Scientist: The target is a DUF3081 family protein from Ferrimonas.
Target sequence: MKNRLDVRMALRICDKTTRYGEKAGESYHLHGVTVEPLVDGYSVAVQDAQSKLLLQFHNRYQLDSEDEQAMTQFLQRLEWIDQHY
Starting minibinder: RRRIRIYNGEDNPAIDILFIIMRLKFHIIDKIRDLEERGGEDNRWLIIIARIIIPLLRLLARLILERLEEEEEEEEEEEEEE

The two are predicted to dock like this:
């Protein structure tokens, strides 16, 4: 069983927020998830209330959550969006 | 208890291309918004072109993602990664 985030899924989530989400300022919002391209041109932040996923160039990411439950809930929310939108 | 997870995968040109496409889509959408706020006839052609390009980039990204999913399935038959 993998506990690792699938970068391809994360990229699909970013695309889905631009298609189906609501844009507010520099961010897109879909089903409790906010996606924001950062000004550095290379990073995209994907986050909910308790977790922040920083997608980076060269197949890298950083996921920072308030606790383990928050991380699990965030990943489940991303999987749900990927499956239903 | 705060959890931080850092991932550094192997360089994969297909993933890098997907990331570039994603960044380009964000940039184009942002430009459309700016052009619509300004108005003017000169901007209409750019908006029309951009609105055609976005779906094409999405299709391209989808095709690349499907190829990467096939490659991932082959790799998952191996050992776990850190």
């Amino acid at each position: 069983m993998k506990n690792r985030l699938d970068v391809r899924m994360a990229l699909r989530i970013c695309d889905k927020t631009t298609r189906y989400g609501e844009k507010a300022g520099e961010s897109y919002h879909l089903h409790g998830v906010t996606v924001e391209p950062l000004v550095d041109g290379y990073s995209v932040a994907v986050q909910d209330a308790q977790s922040k996923l920083l997608l980076q160039f060269h197949n890298r990411y950083q996921l920072d959550s308030e606790d383990e439950q928050a991380m699990t809930q965030f990943l489940q929310r991303l999987e749900w969006i990927d499956q239903h939108y | 208890r705060r959890r931080i997870r850092i991932y550094n995968g192997e360089d994969n040109p297909a993933i890098d291309i997907l990331f570039i496409i994603m960044r380009l889509k964000f940039h184009i959408i942002d430009k459309i918004r700016d052009l619509e706020e300004r108005g003017g006839e000169d901007n209409r052609w750019l908006i029309i072109i951009a609105r055609i390009i976005i779906p094409l980039l999405r299709l391209l990204a989808r095709l690349i993602l499907e190829r990467l999913e096939e490659e991932e399935e082959e790799e998952e038959e191996e050992e776990e990664e850190e």
Nothing here comes from a lab: the structures are computed, and each effect is called from how well a structure prediction model scores the interface. Let's begin with M22Q, on the binder's first helix.

Colleague: M22Q is predicted to boost binding, so it becomes the reference. The binder's Met22 packs on the target's Leu11, Cys14 and Val44. Gln22 packs on Cys14 and Asp15 instead, and its side chain hydrogen-bonds to the backbone of Asp15. A likely reason is that a polar side chain suits this spot, where the target's helix offers polar groups beside the greasy ones.

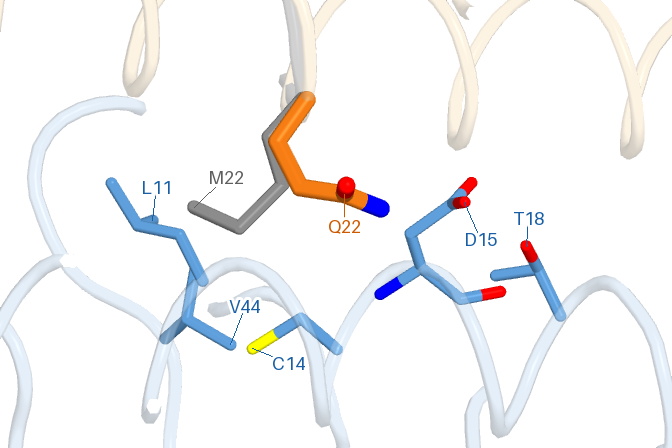
Close-up of M22Q, with the old side chain in gray, the new one in orange and the target's Leu11, Cys14, Asp15, Thr18 and Val44 in blue. Here and below, any dashes link polar atoms that lie close in one sampled model; the text follows the consensus of the predictions, so the two can differ.

Scientist: Next is N8R/R23K, one mutation on the first strand and one on the first helix.

Colleague: Predicted binding is stronger, and both mutations are carried forward. The contacts don't explain it well. The binder's Asn8 packs on the target's Arg60; Arg8 still does, but now sits near a like charge. On the helix, Arg23 hydrogen-bonds to the backbone of the target's Leu38 and Ser43, and Lys23 gives that up, keeping only its packing on Gly41. Since the two came together, neither can be credited alone.

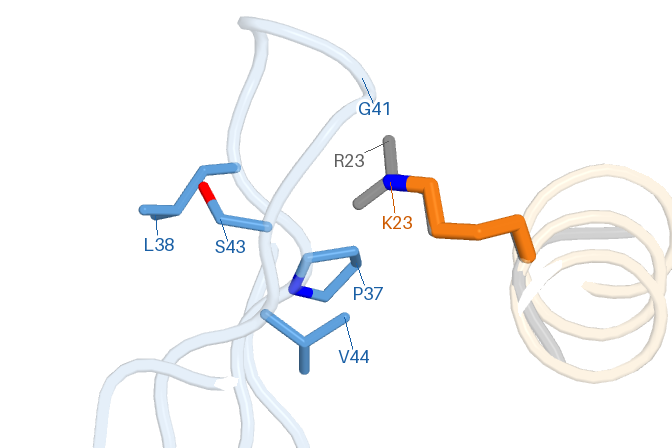
Close-up of R23K, with the target's Pro37, Leu38, Gly41, Ser43 and Val44.

Scientist: What about R2H, in the loop at the start of the binder?

Colleague: The calculation sees no real difference, so the reference keeps Arg2. That arginine forms a salt bridge with the target's Asp64, and His2 replaces it with a hydrogen bond to the same residue. Perhaps either polar contact is enough at this edge of the interface.

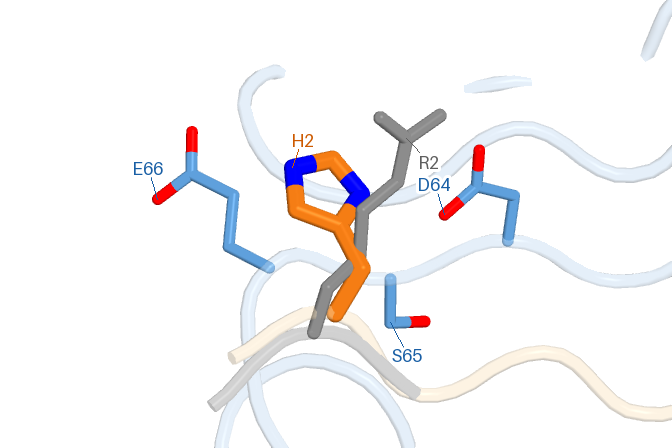
Close-up of R2H, with the target's Asp64, Ser65 and Glu66.

Scientist: Then I15F/R33Q, both on the first helix.

Colleague: This pair is disfavored by the calculation, and the reference stays put. It isn't obvious why. The binder's Ile15 packs on the target's Asn59, and the larger Phe15 adds contacts with Val7 and Arg8. Arg33 packs on the target's Lys23 despite the matching charge; Gln33 keeps the packing and gains a hydrogen bond. On paper both positions gain contacts, so the listed contacts leave the drop unexplained, and the pairing hides which mutation is responsible.

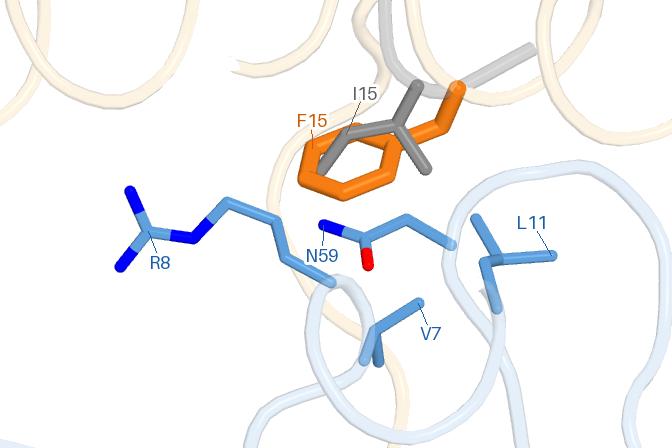
Close-up of I15F, with the target's Val7, Arg8, Leu11 and Asn59.

Scientist: Moving to the binder's second helix, how does R58S/E72R do?

Colleague: Predicted binding is much weaker, and neither mutation is kept. In the reference, Arg58 packs on the target's Asp15 and Arg19, forms a salt bridge with Asp15 and hydrogen-bonds to Thr18. Glu72 forms a salt bridge with the target's Arg8. With both changed, the model no longer places either residue with confidence. Serine is too short to replace arginine's reach, and Arg72 would put positive charge where the target is already positive, so either could plausibly hurt.

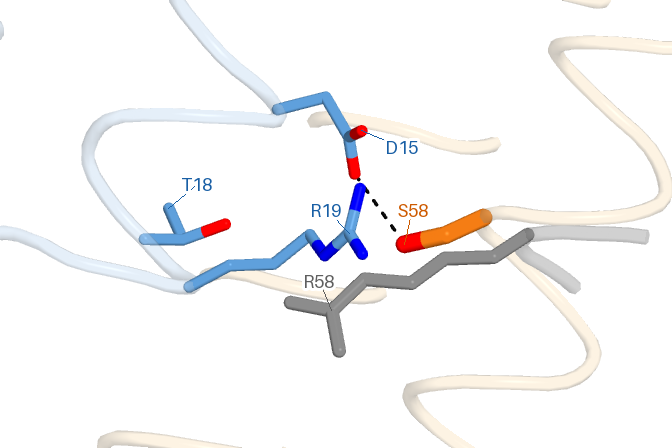
Close-up of R58S, with the target's Asp15, Thr18 and Arg19.

Scientist: Does a gentler swap at the same position, R58K alone, behave differently?

Colleague: No, R58K by itself is predicted to weaken binding by a large margin, and Arg58 stays. Lys58 keeps the positive charge, yet it loses the salt bridge with the target's Asp15 and the hydrogen bond to Thr18. What remains is packing on Arg19, a like charge. This round isolates the position, and it suggests that charge alone isn't enough: arginine can make several polar contacts at once, which lysine does less readily.

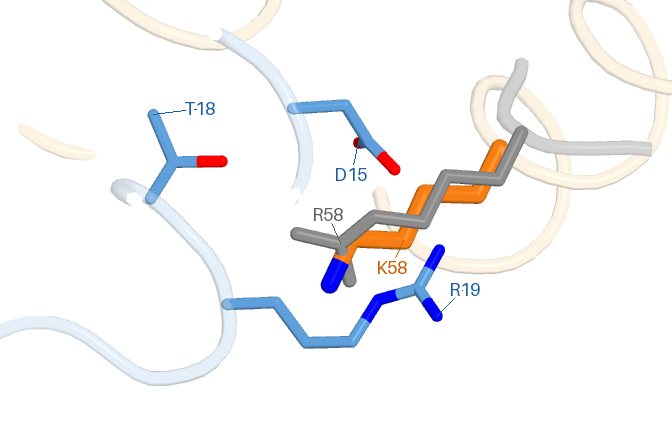
Close-up of R58K, with the target's Asp15, Thr18 and Arg19.

Scientist: Now R1G/R33Y, at the binder's first residue and near the end of its first helix.

Colleague: Together they are predicted to strengthen binding, and this becomes the reference. Residue 1 makes only marginal contact with the target either way. Arg33 packs on the target's Lys23 with a like charge close by; Tyr33 keeps the packing without that charge. Relief from repulsion is a reasonable guess, though R33Q removed the same charge and lost out alongside I15F, so the guess holds only if I15F did the harm there. R1G can't be ruled out as a contributor either.

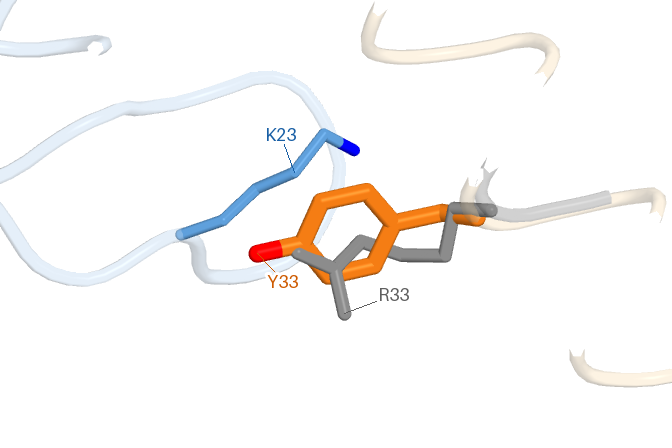
Close-up of R33Y, with the target's Lys23.

Scientist: Back on the first strand, what happens with R5T/Y7M?

Colleague: Predicted binding drops sharply, so both original residues stay. The backbone pairing with the target's Leu63 and Tyr61 survives, but side-chain contacts go. Thr5 loses Arg5's hydrogen bond to the backbone of the target's Asn3 and its packing on Met71. Met7 keeps Tyr61 but loses Tyr7's packing on Arg4, Val7 and Asn59. Losing the broad aromatic ring may matter most, but this round can't separate the two.

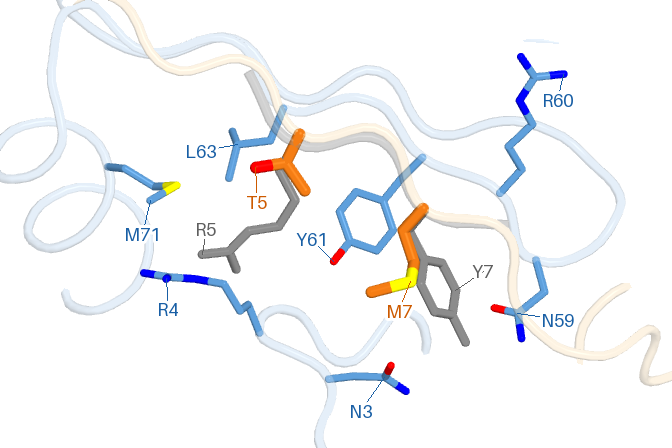
Close-up of Y7M and R5T, with the target's Asn3, Arg4, Asn59, Arg60, Tyr61, Leu63 and Met71.

Scientist: And Y7V/K23G, which changes residue 7 again along with the helix?

Colleague: This one is strongly disfavored by the calculation, and the reference is unchanged. Val7 again keeps the backbone pairing and packing with the target's Tyr61, and again loses Arg4, Val7 and Asn59. Gly23 has no side chain to replace Lys23's packing on Gly41 or its hydrogen bond to that backbone. A small side chain at residue 7 probably covers too little of the target, but the glycine may share the blame.

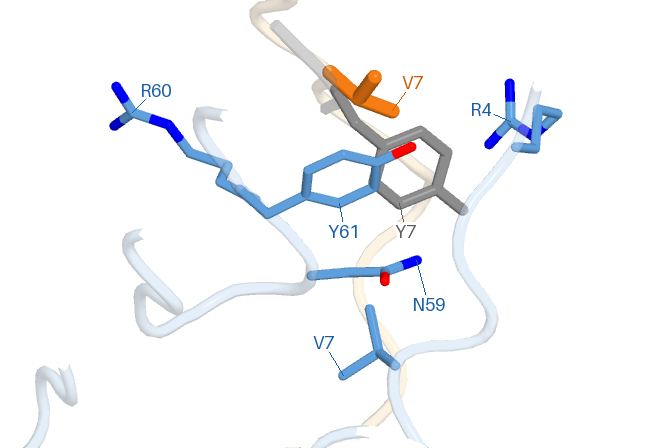
Close-up of Y7V, with the target's Arg4, Val7, Asn59, Arg60 and Tyr61.

Scientist: What does I4T do on its own?

Colleague: It leaves predicted binding about where it was, so Ile4 stays in the reference. Ile4 packs on the target's Asp64, while Thr4 hydrogen-bonds to it. One modest contact replaces another, which would fit a position that tolerates either kind of side chain.

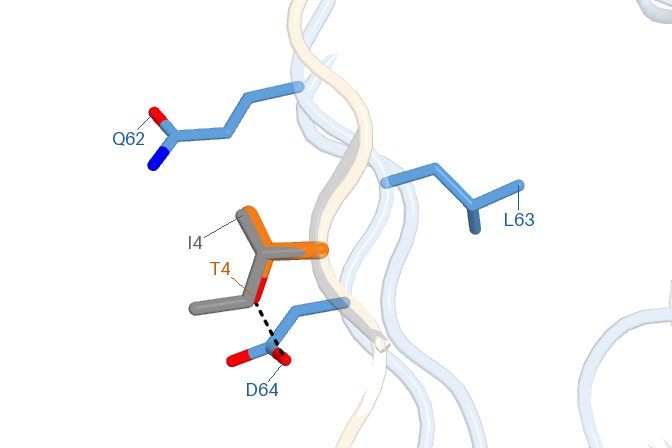
Close-up of I4T, with the target's Gln62, Leu63 and Asp64.

Scientist: Then G9P/L68I, in the loop after the strand and on the second helix.

Colleague: The pair is predicted to diminish binding severely, and it is dropped. Gly9 pairs backbone to backbone with the target's Asn59. Pro9 only packs on that residue, and Tyr7 nearby loses its contacts with the target's Val7 and Asn59. Ile68 still packs on the target's Arg8, as Leu68 does. Proline has no backbone N–H to offer, which is a likely part of the problem, though L68I isn't cleared.

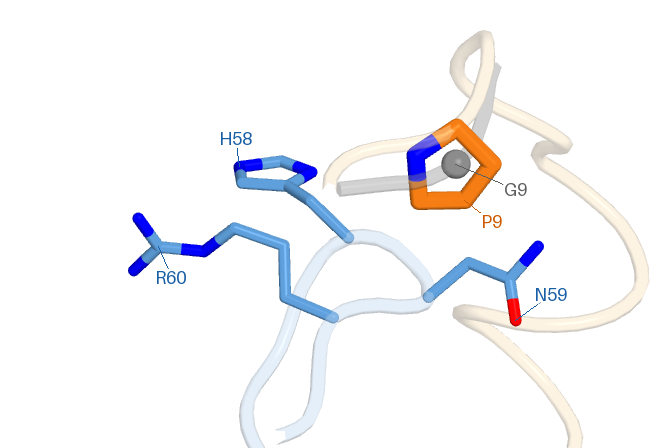
Close-up of G9P, with the target's His58, Asn59 and Arg60.

Scientist: How about Y7N/L68E?

Colleague: Predicted binding is far weaker, and the reference holds. Asn7 is polar enough to hydrogen-bond to the backbone of the target's Asn59 and Tyr61, but Tyr7's packing on Arg4 and Val7 disappears, as does Gly9's pairing with Asn59. Glu68 hardly contacts the target's Arg8, despite the opposite charge. New hydrogen bonds apparently don't make up for what is lost, whichever mutation costs more.

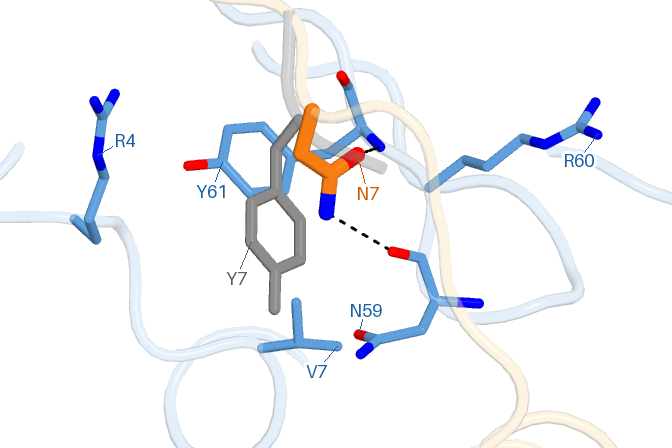
Close-up of Y7N, with the target's Arg4, Val7, Asn59, Arg60 and Tyr61.

Scientist: What if lysine at 58 comes with a strand change, as I4V/R58K?

Colleague: That is again predicted to weaken binding greatly, so neither is adopted. Val4 packs on the target's Asp64 just as Ile4 does. This time Lys58 does keep the salt bridge with Asp15, but not the hydrogen bond to Thr18 or the packing on Asp15 and Arg19. Further along the helix, Leu68 and Glu72 lose their contacts with the target's Arg8. R58K is costly alone, so it probably drives the loss here, and the salt bridge evidently doesn't rescue it.

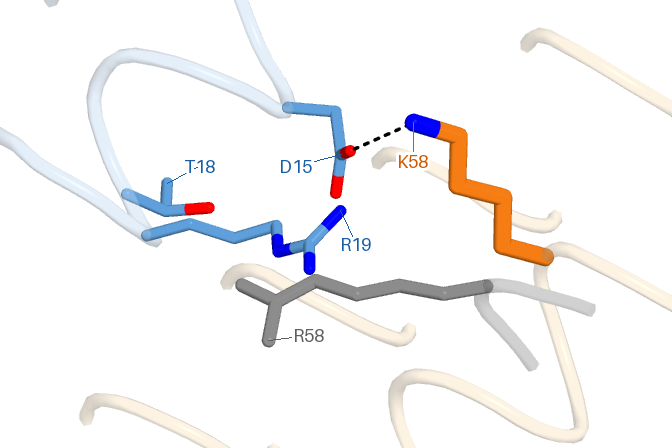
Close-up of R58K, with the target's Asp15, Thr18 and Arg19.

Scientist: Next, R3I/R5V, which removes two charges from the strand.

Colleague: The calculation rates it level with the reference, which therefore keeps both arginines. Ile3 loses the salt bridge with the target's Glu68 but still packs there. Val5 loses the hydrogen bond to the backbone of Asn3 and the packing on Met71. Both keep their backbone pairing, with Ser65 and Leu63. Perhaps that pairing matters more here than the arginines' side-chain contacts.

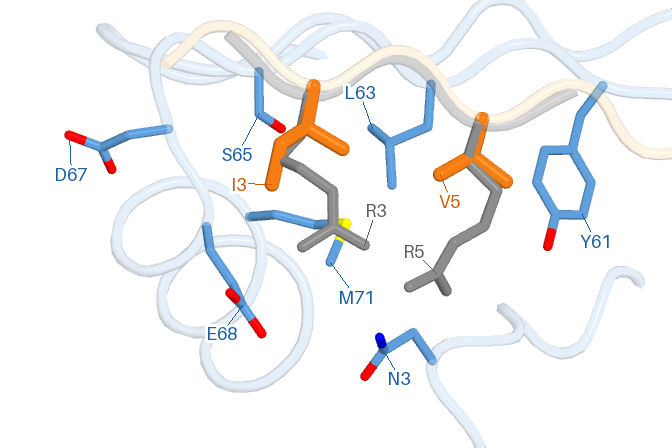
Close-up of R3I and R5V, with the target's Asn3, Tyr61, Leu63, Ser65, Asp67, Glu68 and Met71.

Scientist: And I4T/Y33H?

Colleague: No clear change is predicted, and the reference stays as it is. Thr4 again trades packing on the target's Asp64 for a hydrogen bond. His33 packs on the target's Lys23, as Tyr33 does. I4T is neutral alone, so Y33H looks close to neutral too; both rings offer Lys23 a flat surface.

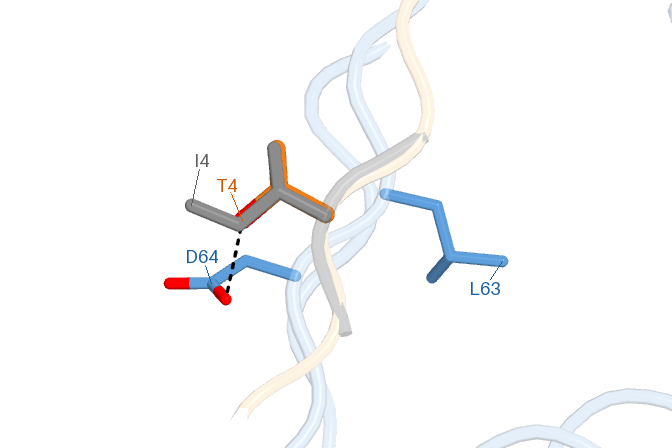
Close-up of I4T, with the target's Leu63 and Asp64.

Scientist: Try Y7N/K23R, then, with arginine back at 23.

Colleague: It is predicted to diminish binding by a wide margin, so Tyr7 and Lys23 remain. Arg23 regains its hydrogen bonds to the backbone of the target's Leu38 and Ser43. Asn7 keeps only Tyr61, losing Arg4, Val7 and Asn59. With contacts gained at 23 and lost at 7, the tyrosine's absence is the likelier cause, though still not an isolated one.

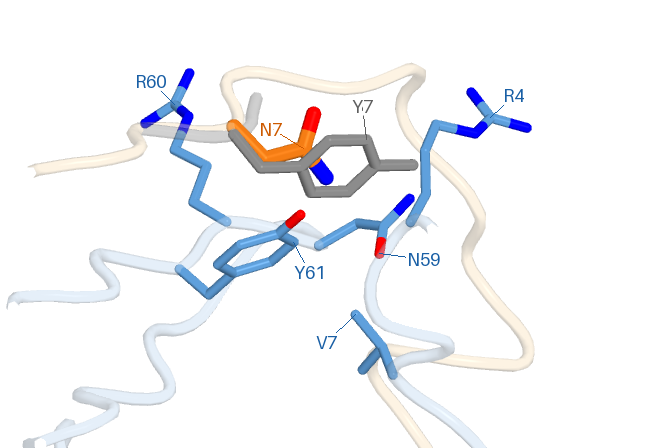
Close-up of Y7N, with the target's Arg4, Val7, Asn59, Arg60 and Tyr61.

Scientist: What about G9H/L68E?

Colleague: Predicted binding is much weaker once more, and nothing is carried forward. Like Pro9, His9 packs on the target's Asn59 but loses the backbone pairing, and Tyr7 loses its contacts with Val7 and Asn59. Glu68 again makes little of the target's Arg8. A side chain at residue 9 may crowd this tight spot, but L68E clouds the reading.

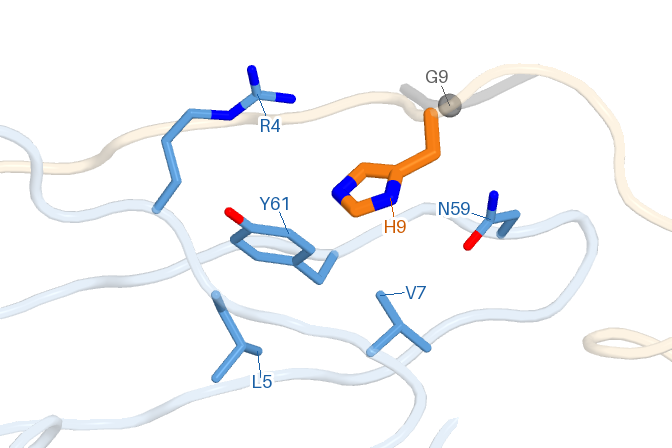
Close-up of G9H, with the target's Arg4, Leu5, Val7, Asn59 and Tyr61.

Scientist: And R5I/K23M?

Colleague: This pair is favored by the calculation and becomes the reference. Ile5 gives up Arg5's hydrogen bond to the backbone of the target's Asn3, but packs on Arg4 and Met71 and keeps the backbone pairing with Leu63. Met23 swaps Lys23's contacts with Gly41 for packing on Val44. Greasy side chains plausibly suit Met71 and Val44, though the pair doesn't show which mutation helps more.

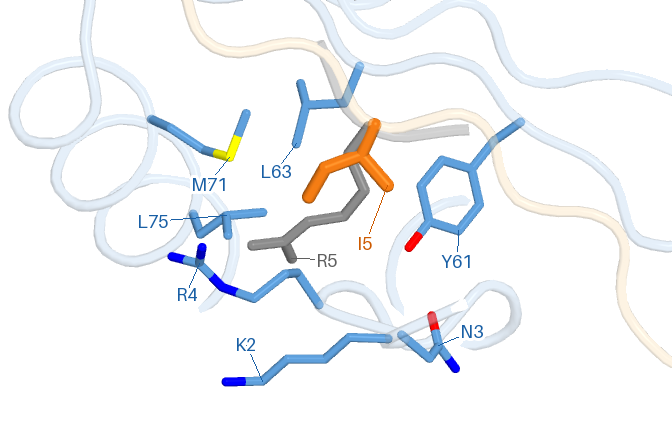
Close-up of R5I, with the target's Lys2, Asn3, Arg4, Tyr61, Leu63, Met71 and Leu75.

Scientist: Which design is best overall, then?

Colleague: That latest reference. It carries R1G, R5I, N8R, M22Q, R23M (by way of lysine) and R33Y, and its predicted binding is far stronger than the starting design's.
Best design: GRRIIIYRGEDNPAIDILFIIQMLKFHIIDKIYDLEERGGEDNRWLIIIARIIIPLLRLLARLILERLEEEEEEEEEEEEEE

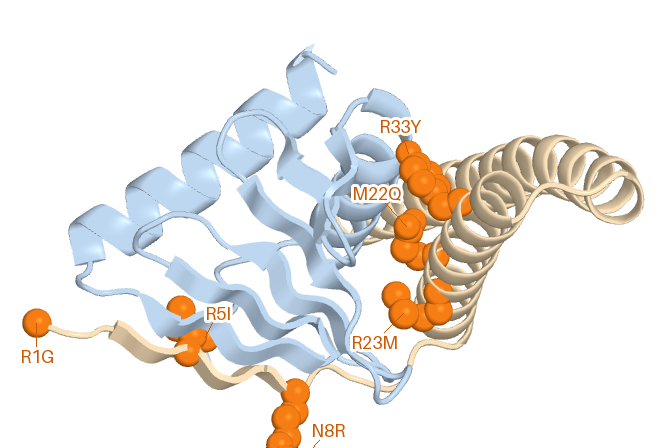
The whole final complex, with the target in pale blue, the binder in pale orange and the side chains that differ from the start as orange spheres.

Scientist: So what does this target want from a binder?

Colleague: The predictions favor a strand that pairs with the target's backbone at Tyr61, Leu63 and Ser65, followed by a glycine at 9 that pairs with Asn59. Both replacements of that glycine fare badly, though always alongside a change at 68. Residue 7 should stay tyrosine: methionine, valine and asparagine all go with large losses, never tested alone. Residue 5 seems to like a greasy isoleucine, while residues 2 and 4 tolerate swaps that keep a contact with Asp64.

On the first helix, glutamine suits position 22, beside Cys14 and Asp15. Methionine at 23, against Val44, and an aromatic at 33, over Lys23, both look promising, but each arrived with a partner. Phe19 and Phe26 fill greasy parts of the target's surface and were never varied, so their value is only presumed.

The clearest lesson is on the second helix: keep Arg58, which reaches Asp15 and Thr18. Even lysine is predicted to cost a lot there. Avoid, too, trading a well-fitted side chain for an extra hydrogen bond, since several losing designs gained one.